# Reading a minibinder's interface with a cyclic nucleotide-binding domain

The starting design is a 71-residue minibinder, an N-terminal loop followed by three helices, set against a cyclic nucleotide-binding domain-containing protein from Hyphomicrobiales.

Target: MNRLTFRKGETISQRDTALTSLMIGRSGVVAIDERDDNETLELSRLAPGDFFGERGVLLGALEFADYRALTAAVIYEVPKDKIAQIMRERPAIAEELALLLDNRTRAEEALHRDDHPHASAHQLALSKRIRQLSMV

Starting binder: MSRRYFGNPDFYAALIKFDRATRKFPKNSKKRRKFVYAFRKAIRKLNDGKMTAEEAIDIIEKLAEQLKKLQ

The predicted pose of the binder on its target:
Amino acid sequence: MNRLTFRKGETISQRDTALTSLMIGRSGVVAIDERDDNETLELSRLAPGDFFGERGVLLGALEFADYRALTAAVIYEVPKDKIAQIMRERPAIAEELALLLDNRTRAEEALHRDDHPHASAHQLALSKRIRQLSMV
Amino acid sequence: MSRRYFGNPDFYAALIKFDRATRKFPKNSKKRRKFVYAFRKAIRKLNDGKMTAEEAIDIIEKLAEQLKKLQ
Repeated sequence: MNRLTFRKGETISQRDTALTSLMIGRSGVVAIDERDDNETLELSRLAPGDFFGERGVLLGALEFADYRALTAAVIYEVPKDKIAQIMRERPAIAEELALLLDNRTRAEEALHRDDHPHASAHQLALSKRIRQLSMV
Repeated sequence: MSRRYFGNPDFYAALIKFDRATRKFPKNSKKRRKFVYAFRKAIRKLNDGKMTAEEAIDIIEKLAEQLKKLQ
């Protein structure tokens, strides 16, 4: 787990990045931005305890937005291989993380299923992906 | 007043659906730019308190479906 610090206004990650780490807010507020050439529009905010990067880690998907330190912020960066290690060593933490991620990815899996009916995903498939991250 | 819509799974899903639809078009596409403009207008109304999250979700989902049909 890496501890990253950002000054107010600093870009944490950009749209179209395939993040390979789960990013967990430790302190400060992070803005989630849709950026045009000359205009930034705030879509949402992350508070301490919120996270992002799960789509890159779990699905290889590109981030849909910029993440910007709205205040001075501390982010815990958990690389994909460290997540697998934590899941092997700390089963209770792995279960808690799986529940949090499932709430977020359930809607995306349903949308993917609608677009590609034969490539269905469901709650059990998400649990399988999480267990795959803990490969021994 | 909190603007923490990212914890709402329906709002998160709507944002992702729209993002995926726009990626089917070149960034300079007039169609893509028109839909992005409408999307930003809805987000501004939501941020200004002139629209509920449920209303914004409906609009964003409709924009995504309409854009998908144009590809």

The binder's loop hydrogen-bonds through its backbone to S44 on a target strand, and its F6 nestles among target I32, L46, F64 and R104. Helix 1 lies across target F64 and the helix bearing R104 and L111. Helix 2 covers target L41 and L43, with salt bridges nearby.

All structures and binding effects described here are computed, not measured. Each variant is compared with the template, the best design so far, and mutations always refer to the binder.

## V36L

The modelled interface is essentially unchanged. V36, on helix 2, only grazes target E34, and leucine makes no lasting contact, so little seems to be at stake here.

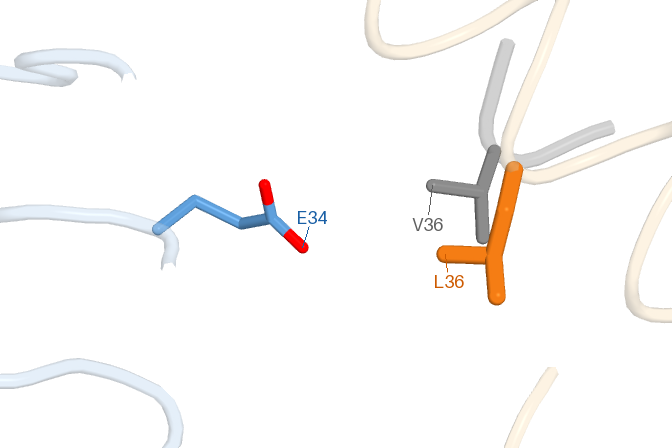
V36L near target E34, with the old side chain gray, the new one orange and target residues blue. Throughout, dashed lines are the polar contacts of just the one model drawn; some don't hold up in repeat predictions, and the text doesn't count them.

## Y12K, R40P, I43L and R44K

The modelled interface deteriorates sharply, and the binder can no longer be placed reliably. Y12 had hydrogen-bonded to target E54, and R40 had paired with target E34 and E39. Proline removes that charge and may distort helix 2, but no mutation is isolated.

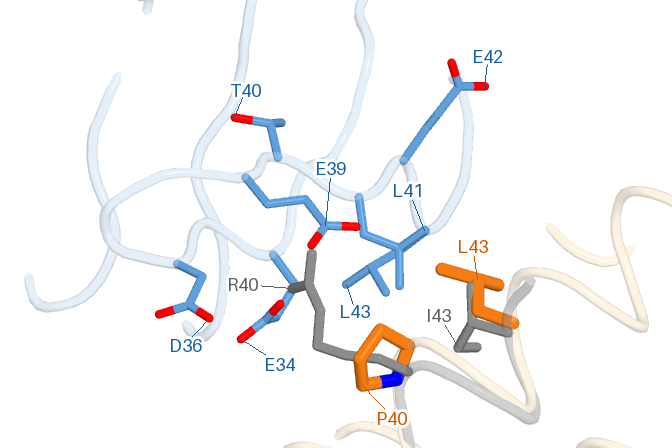
R40P and I43L, laid onto the template's pose, near target E34, E39, L41 and L43.

## I43V

This shortening leaves the modelled interface about level. Valine on helix 2 still reaches target L41 and L43, so isoleucine's extra carbon appears dispensable. The template stays.

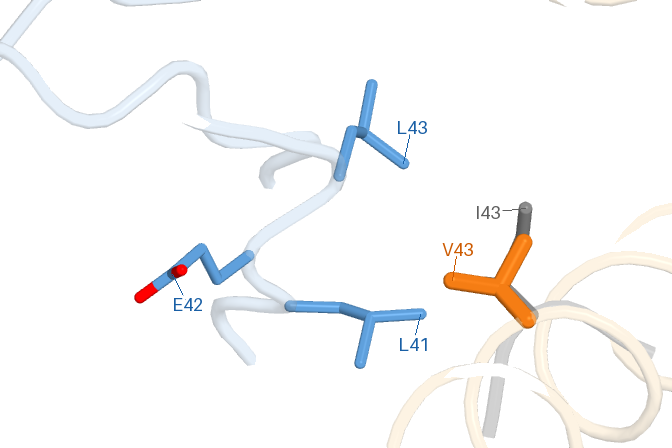
I43V beside target L41, E42 and L43.

## K68E

Reversing this charge makes little difference to the modelled interface. Helix 3 loses its salt bridge to target D115, while binder P9 gains contact with target N103. The bridge seems optional, and the template is retained.

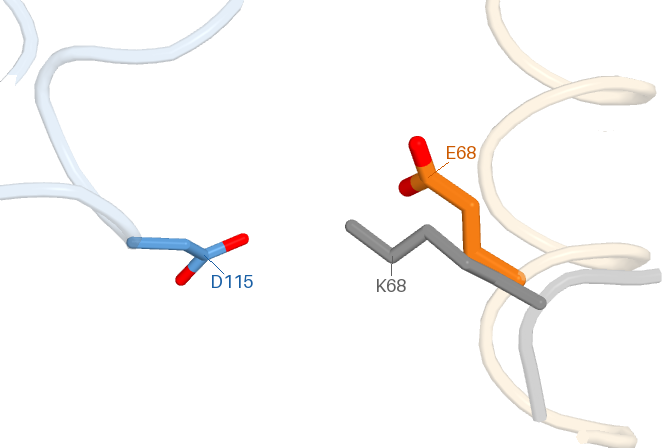
K68E and target D115.

## A13H

The modelled interface improves. Alanine on helix 1 scarcely reaches target A107 and L111, whereas histidine rests against both, probably covering nonpolar surface that was left open. This variant becomes the template.

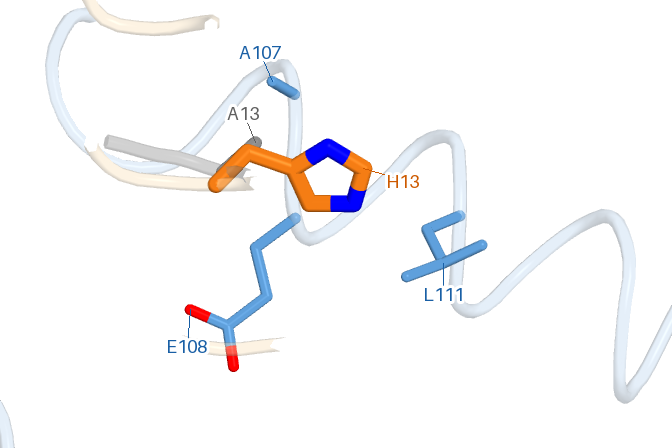
A13H beside target A107, E108 and L111.

## R3I, Y5H, H13N and I43V

Together these leave the modelled interface much as it was. In the binder's loop, position 3 loses its salt bridge to target E42, and positions 3 and 5 lose backbone bonds to target S44. Binder N13 touches only target A107. The contacts do not explain why these losses cost so little; the template stands.

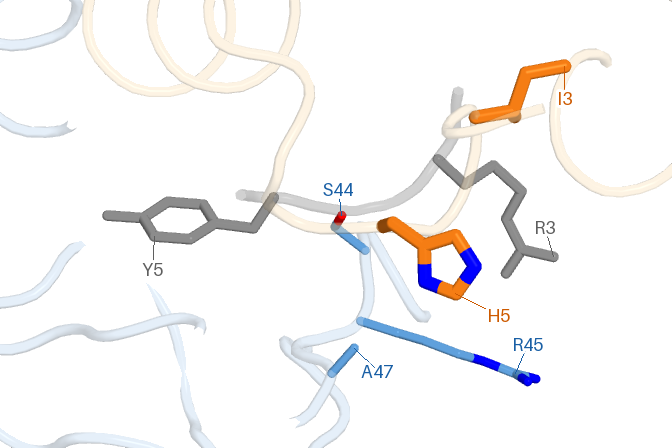
Y5H and R3I near target S44, R45 and A47, with the old binder laid onto the new pose.

## Y12M

The modelled interface deteriorates greatly. Tyrosine on helix 1 leans on target R104, while methionine finds no stable partner. A flat ring probably suits the arginine better than a flexible chain does.

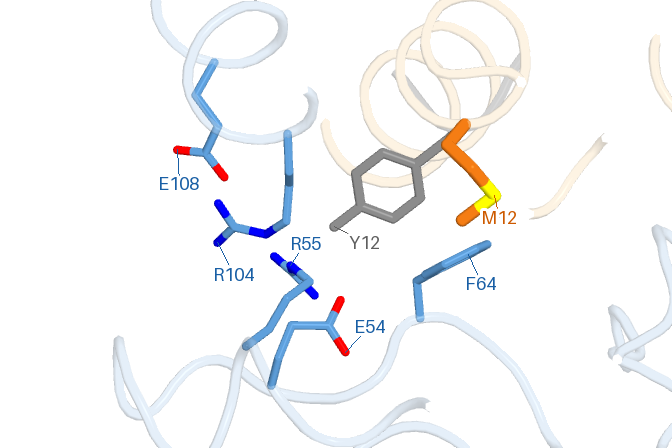
Y12M among target E54, R55, F64, R104 and E108.

## F6Y, G7R, H13Y and I43V

With this set, the modelled interface improves. Binder Y6 sits among target I32, L46, F64 and R104, and its hydroxyl allows a hydrogen bond to target Y67. Binder R7 adds a salt bridge to target D50, where glycine offered no side chain. Y13 and V43 preserve their predecessors' contacts, and binder Y12 gains a hydrogen bond to target E108.

The new polar contacts are plausible contributors, though their effects cannot be separated. All four mutations enter the template.

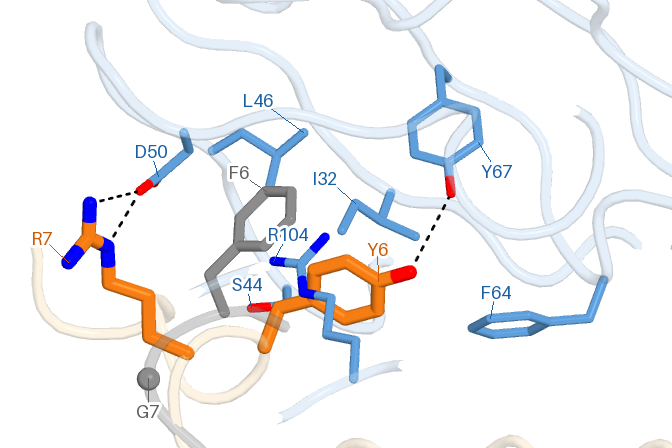
F6Y and G7R with target I32, S44, D50, Y67 and R104.

## R3H, Y13K, V43N and K68E

A large deterioration of the modelled interface follows. Binder H3 only brushes target R45, giving up arginine's salt bridge to target E42 and its backbone bonds to the strand. Polar N43 loses target L41, E68 loses target D115, and K13 retains target A107 and L111. Losses at positions 3 and 68 were tolerated earlier, so the damage may be cumulative.

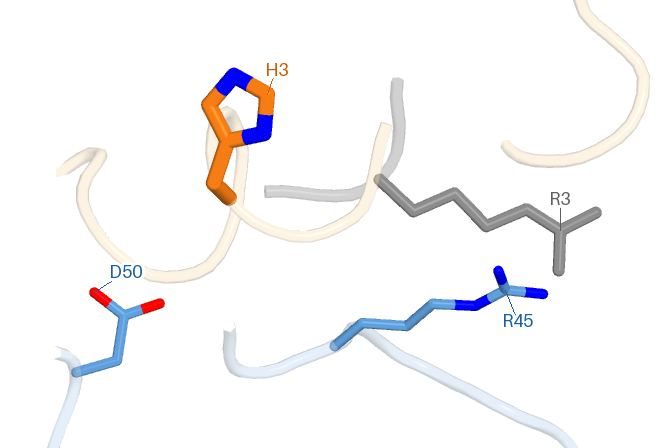
R3H near target R45 and D50, with the old binder laid onto the new pose.

## Y6F, F11L, I16F and K27W

The modelled interface deteriorates severely, leaving no dependable binding mode. The mutations remove the hydroxyl facing target Y67 and the charge paired with target D37. Phenylalanine might also crowd the space binder I16 fills against target R55, F64 and L111.

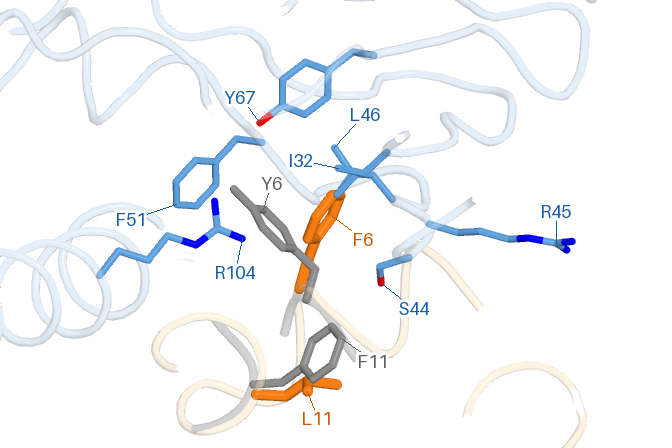
Y6F and F11L, laid onto the template's pose, near target I32, L46, Y67 and R104.

## L15Y, I16V, R20L and R40E

Here the modelled interface deteriorates heavily, and the binder's position is uncertain. Leucine cannot reproduce binder R20's bonds to target D115 and the L111 backbone. Binder E40 would face acidic target E34 and E39, suggesting repulsion, while both helix 1 residues mutated beside target F64 change size.

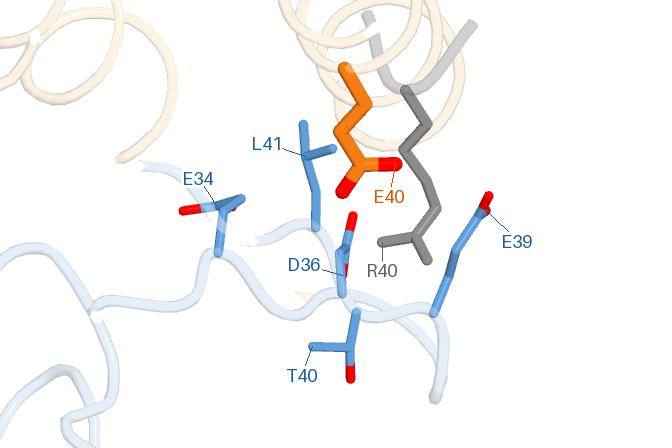
R40E near target E34, D36, E39 and L41.

## R3L, R7K, R23E and K27S

Marked deterioration of the modelled interface results. Binder positions 3, 23 and 27 lose salt bridges to target E42, D16 and D37, respectively, and the backbone bonds at position 3 disappear. Binder K7 holds target D50 and adds E96, apparently too little to compensate.

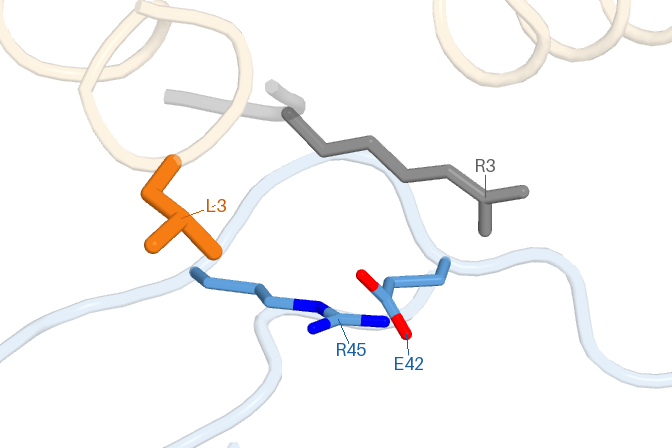
R3L beside target E42 and R45.

## Y5F, R7N, P9M and R40Y

The modelled interface deteriorates drastically, with no trustworthy placement. The binder gives up the charges facing target D50, E34 and E39, plus the proline touching target N103 at the start of helix 1. Which change matters most is unresolved.

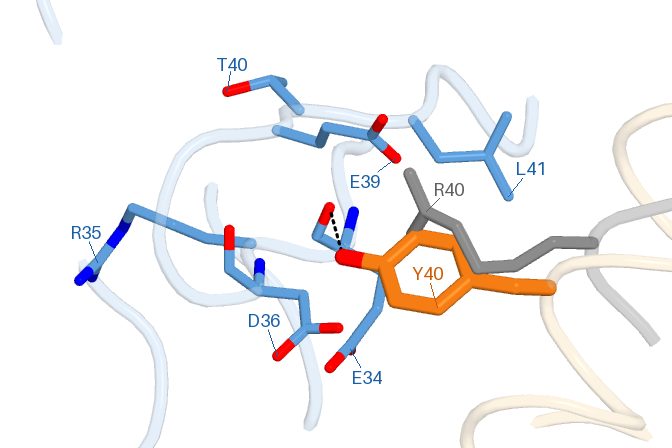
R40Y near target E34, D36, E39 and L41.

## Y12M in the template carrying Y6, R7, Y13 and V43

The modelled interface deteriorates. Methionine shifts to target I32 and F64, abandoning tyrosine's hydrogen bonds to target E54 and E108 and its contact with R104 and A107. Binder R3 also loses its bridge to target E42. With the earlier Y12M, this suggests that nonpolar bulk alone cannot replace tyrosine.

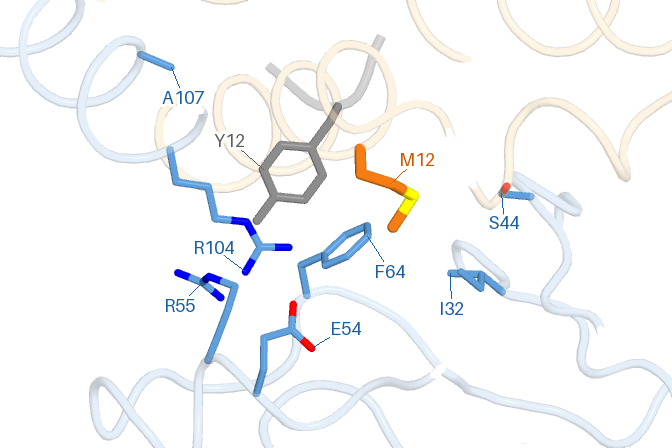
Y12M among target I32, E54, F64, R104 and A107.

## R3S, R32T, F39M and K68I

These make the modelled interface deteriorate steeply, and no convincing arrangement emerges. Salt bridges to target E42 and D115 become impossible, and the ring against target L43 is gone. Any benefit from removing binder R32's charge near target R15 is hidden.

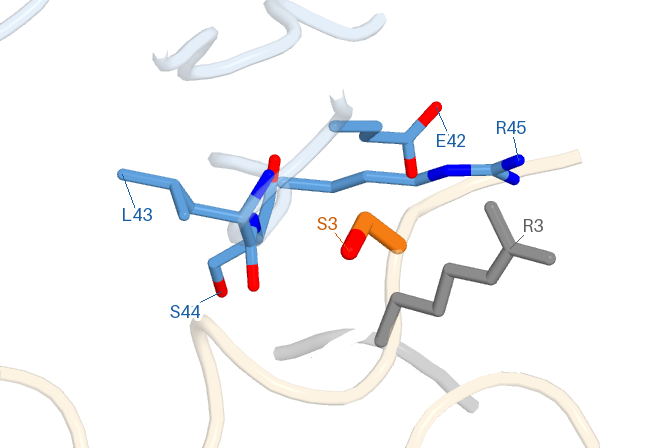
R3S, laid onto the template's pose, beside target E42, L43, S44 and R45.

## F11N, Y12F, L15F and R40K

The modelled interface deteriorates badly, and the docking is unreliable. Binder F12 lacks the hydroxyl for target E54 and E108, while polar N11 may disturb the binder's own packing. F15 adds bulk by target F64, and K40 keeps its charge. The hydroxyl alone cannot be blamed.

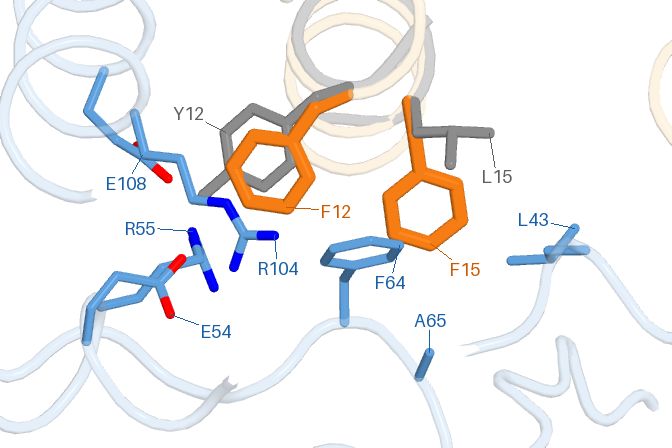
Y12F and L15F, laid onto the template's pose, near target L43, E54, F64 and E108.

## Y6F, Y13I, L15F and M51A

This combination makes the modelled interface deteriorate. Binder F6 loses the hydrogen bond to target Y67, and unmutated Y12 loses target E54. Binder I13 still covers target A107 and L111, F15 adds target L43, and position 51 stays off the interface. The lost hydrogen bonds may outweigh the added packing.

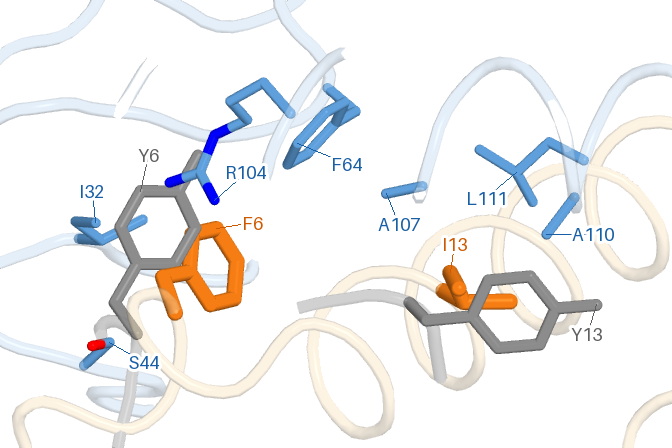
Y6F and Y13I with target I32, F64, R104, A107 and L111.

## Y6H, K17R, R20K and D58A

The modelled interface deteriorates substantially. Binder H6 leaves the pocket around target I32 and F64, perhaps being too small and polar for it. On helix 1, R17 only skims target L111, and K20 loses arginine's bonds to target L111 and D115. Position 58 makes no lasting contact either way. Loop and helix loosen together.

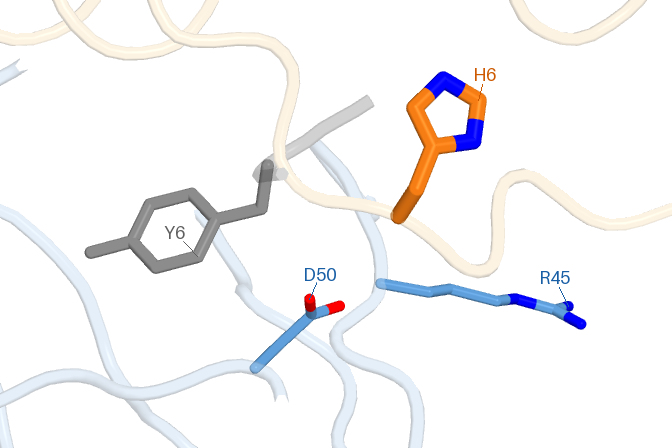
Y6H near target R45 and D50, with the old binder laid onto the new pose.

## Y5G, Y12M, Y13N and R23K

Deterioration of the modelled interface is pronounced, with no well-defined complex. Helix 1 loses the rings against target R104, A107 and L111, and glycine may loosen the loop at target S44. Y12M is unfavorable alone, so it probably contributes.

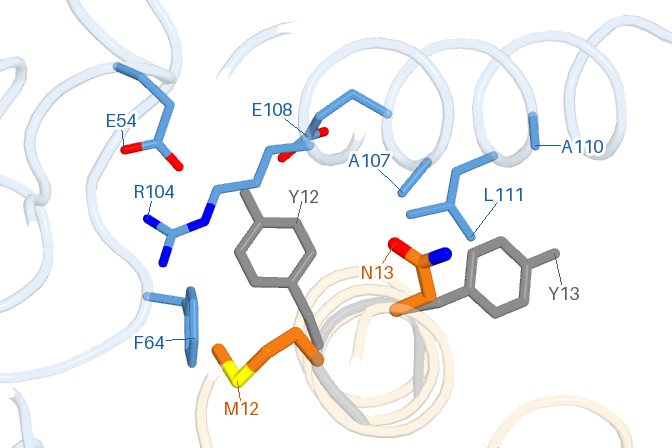
Y12M and Y13N, laid onto the template's pose, near target E54, R104, A107 and L111.

## What the target wants from a binder

The best design carries F6Y, G7R, A13Y and I43V. Its modelled interface is confidently placed and greatly improved over the start.

Final binder: MSRRYYRNPDFYYALIKFDRATRKFPKNSKKRRKFVYAFRKAVRKLNDGKMTAEEAIDIIEKLAEQLKKLQ

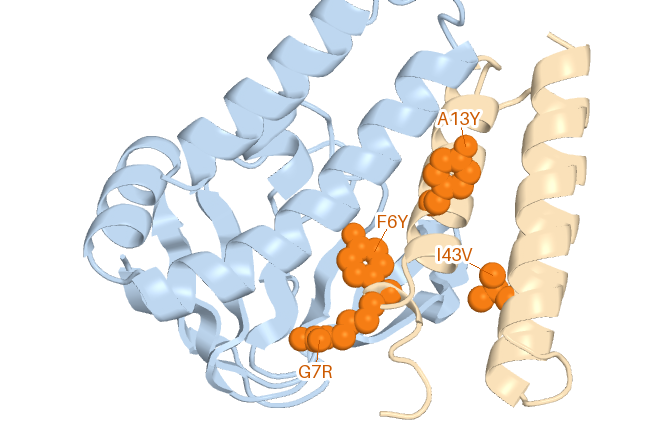
The final complex, target pale blue and binder pale orange, with side chains that differ from the start as orange spheres.

The predictions favor a binder anchored by both its loop and helix 1. The clearest evidence, from single mutations, supports tyrosine over methionine at binder position 12, facing target R104, E54 and E108. It also supports something larger than alanine at 13, such as a ring covering target A107 and L111.

Combined mutations give more tentative support to tyrosine at binder position 6, reaching target Y67, and a positive residue at 7 for target D50, with the loop backbone bonded to target S44. They also favor keeping arginine at 20 and 40 for target D115 and E34/E39, and nonpolar residues at 15 and 16 against target F64. Valine or isoleucine at 43 suits target L41 and L43.

Binder positions 36 and 68 tolerate the single changes tried. The predictions argue against replacing Y12, putting proline or an acid at 40, and removing several salt bridges at once, although the last two warnings rest only on combined mutations.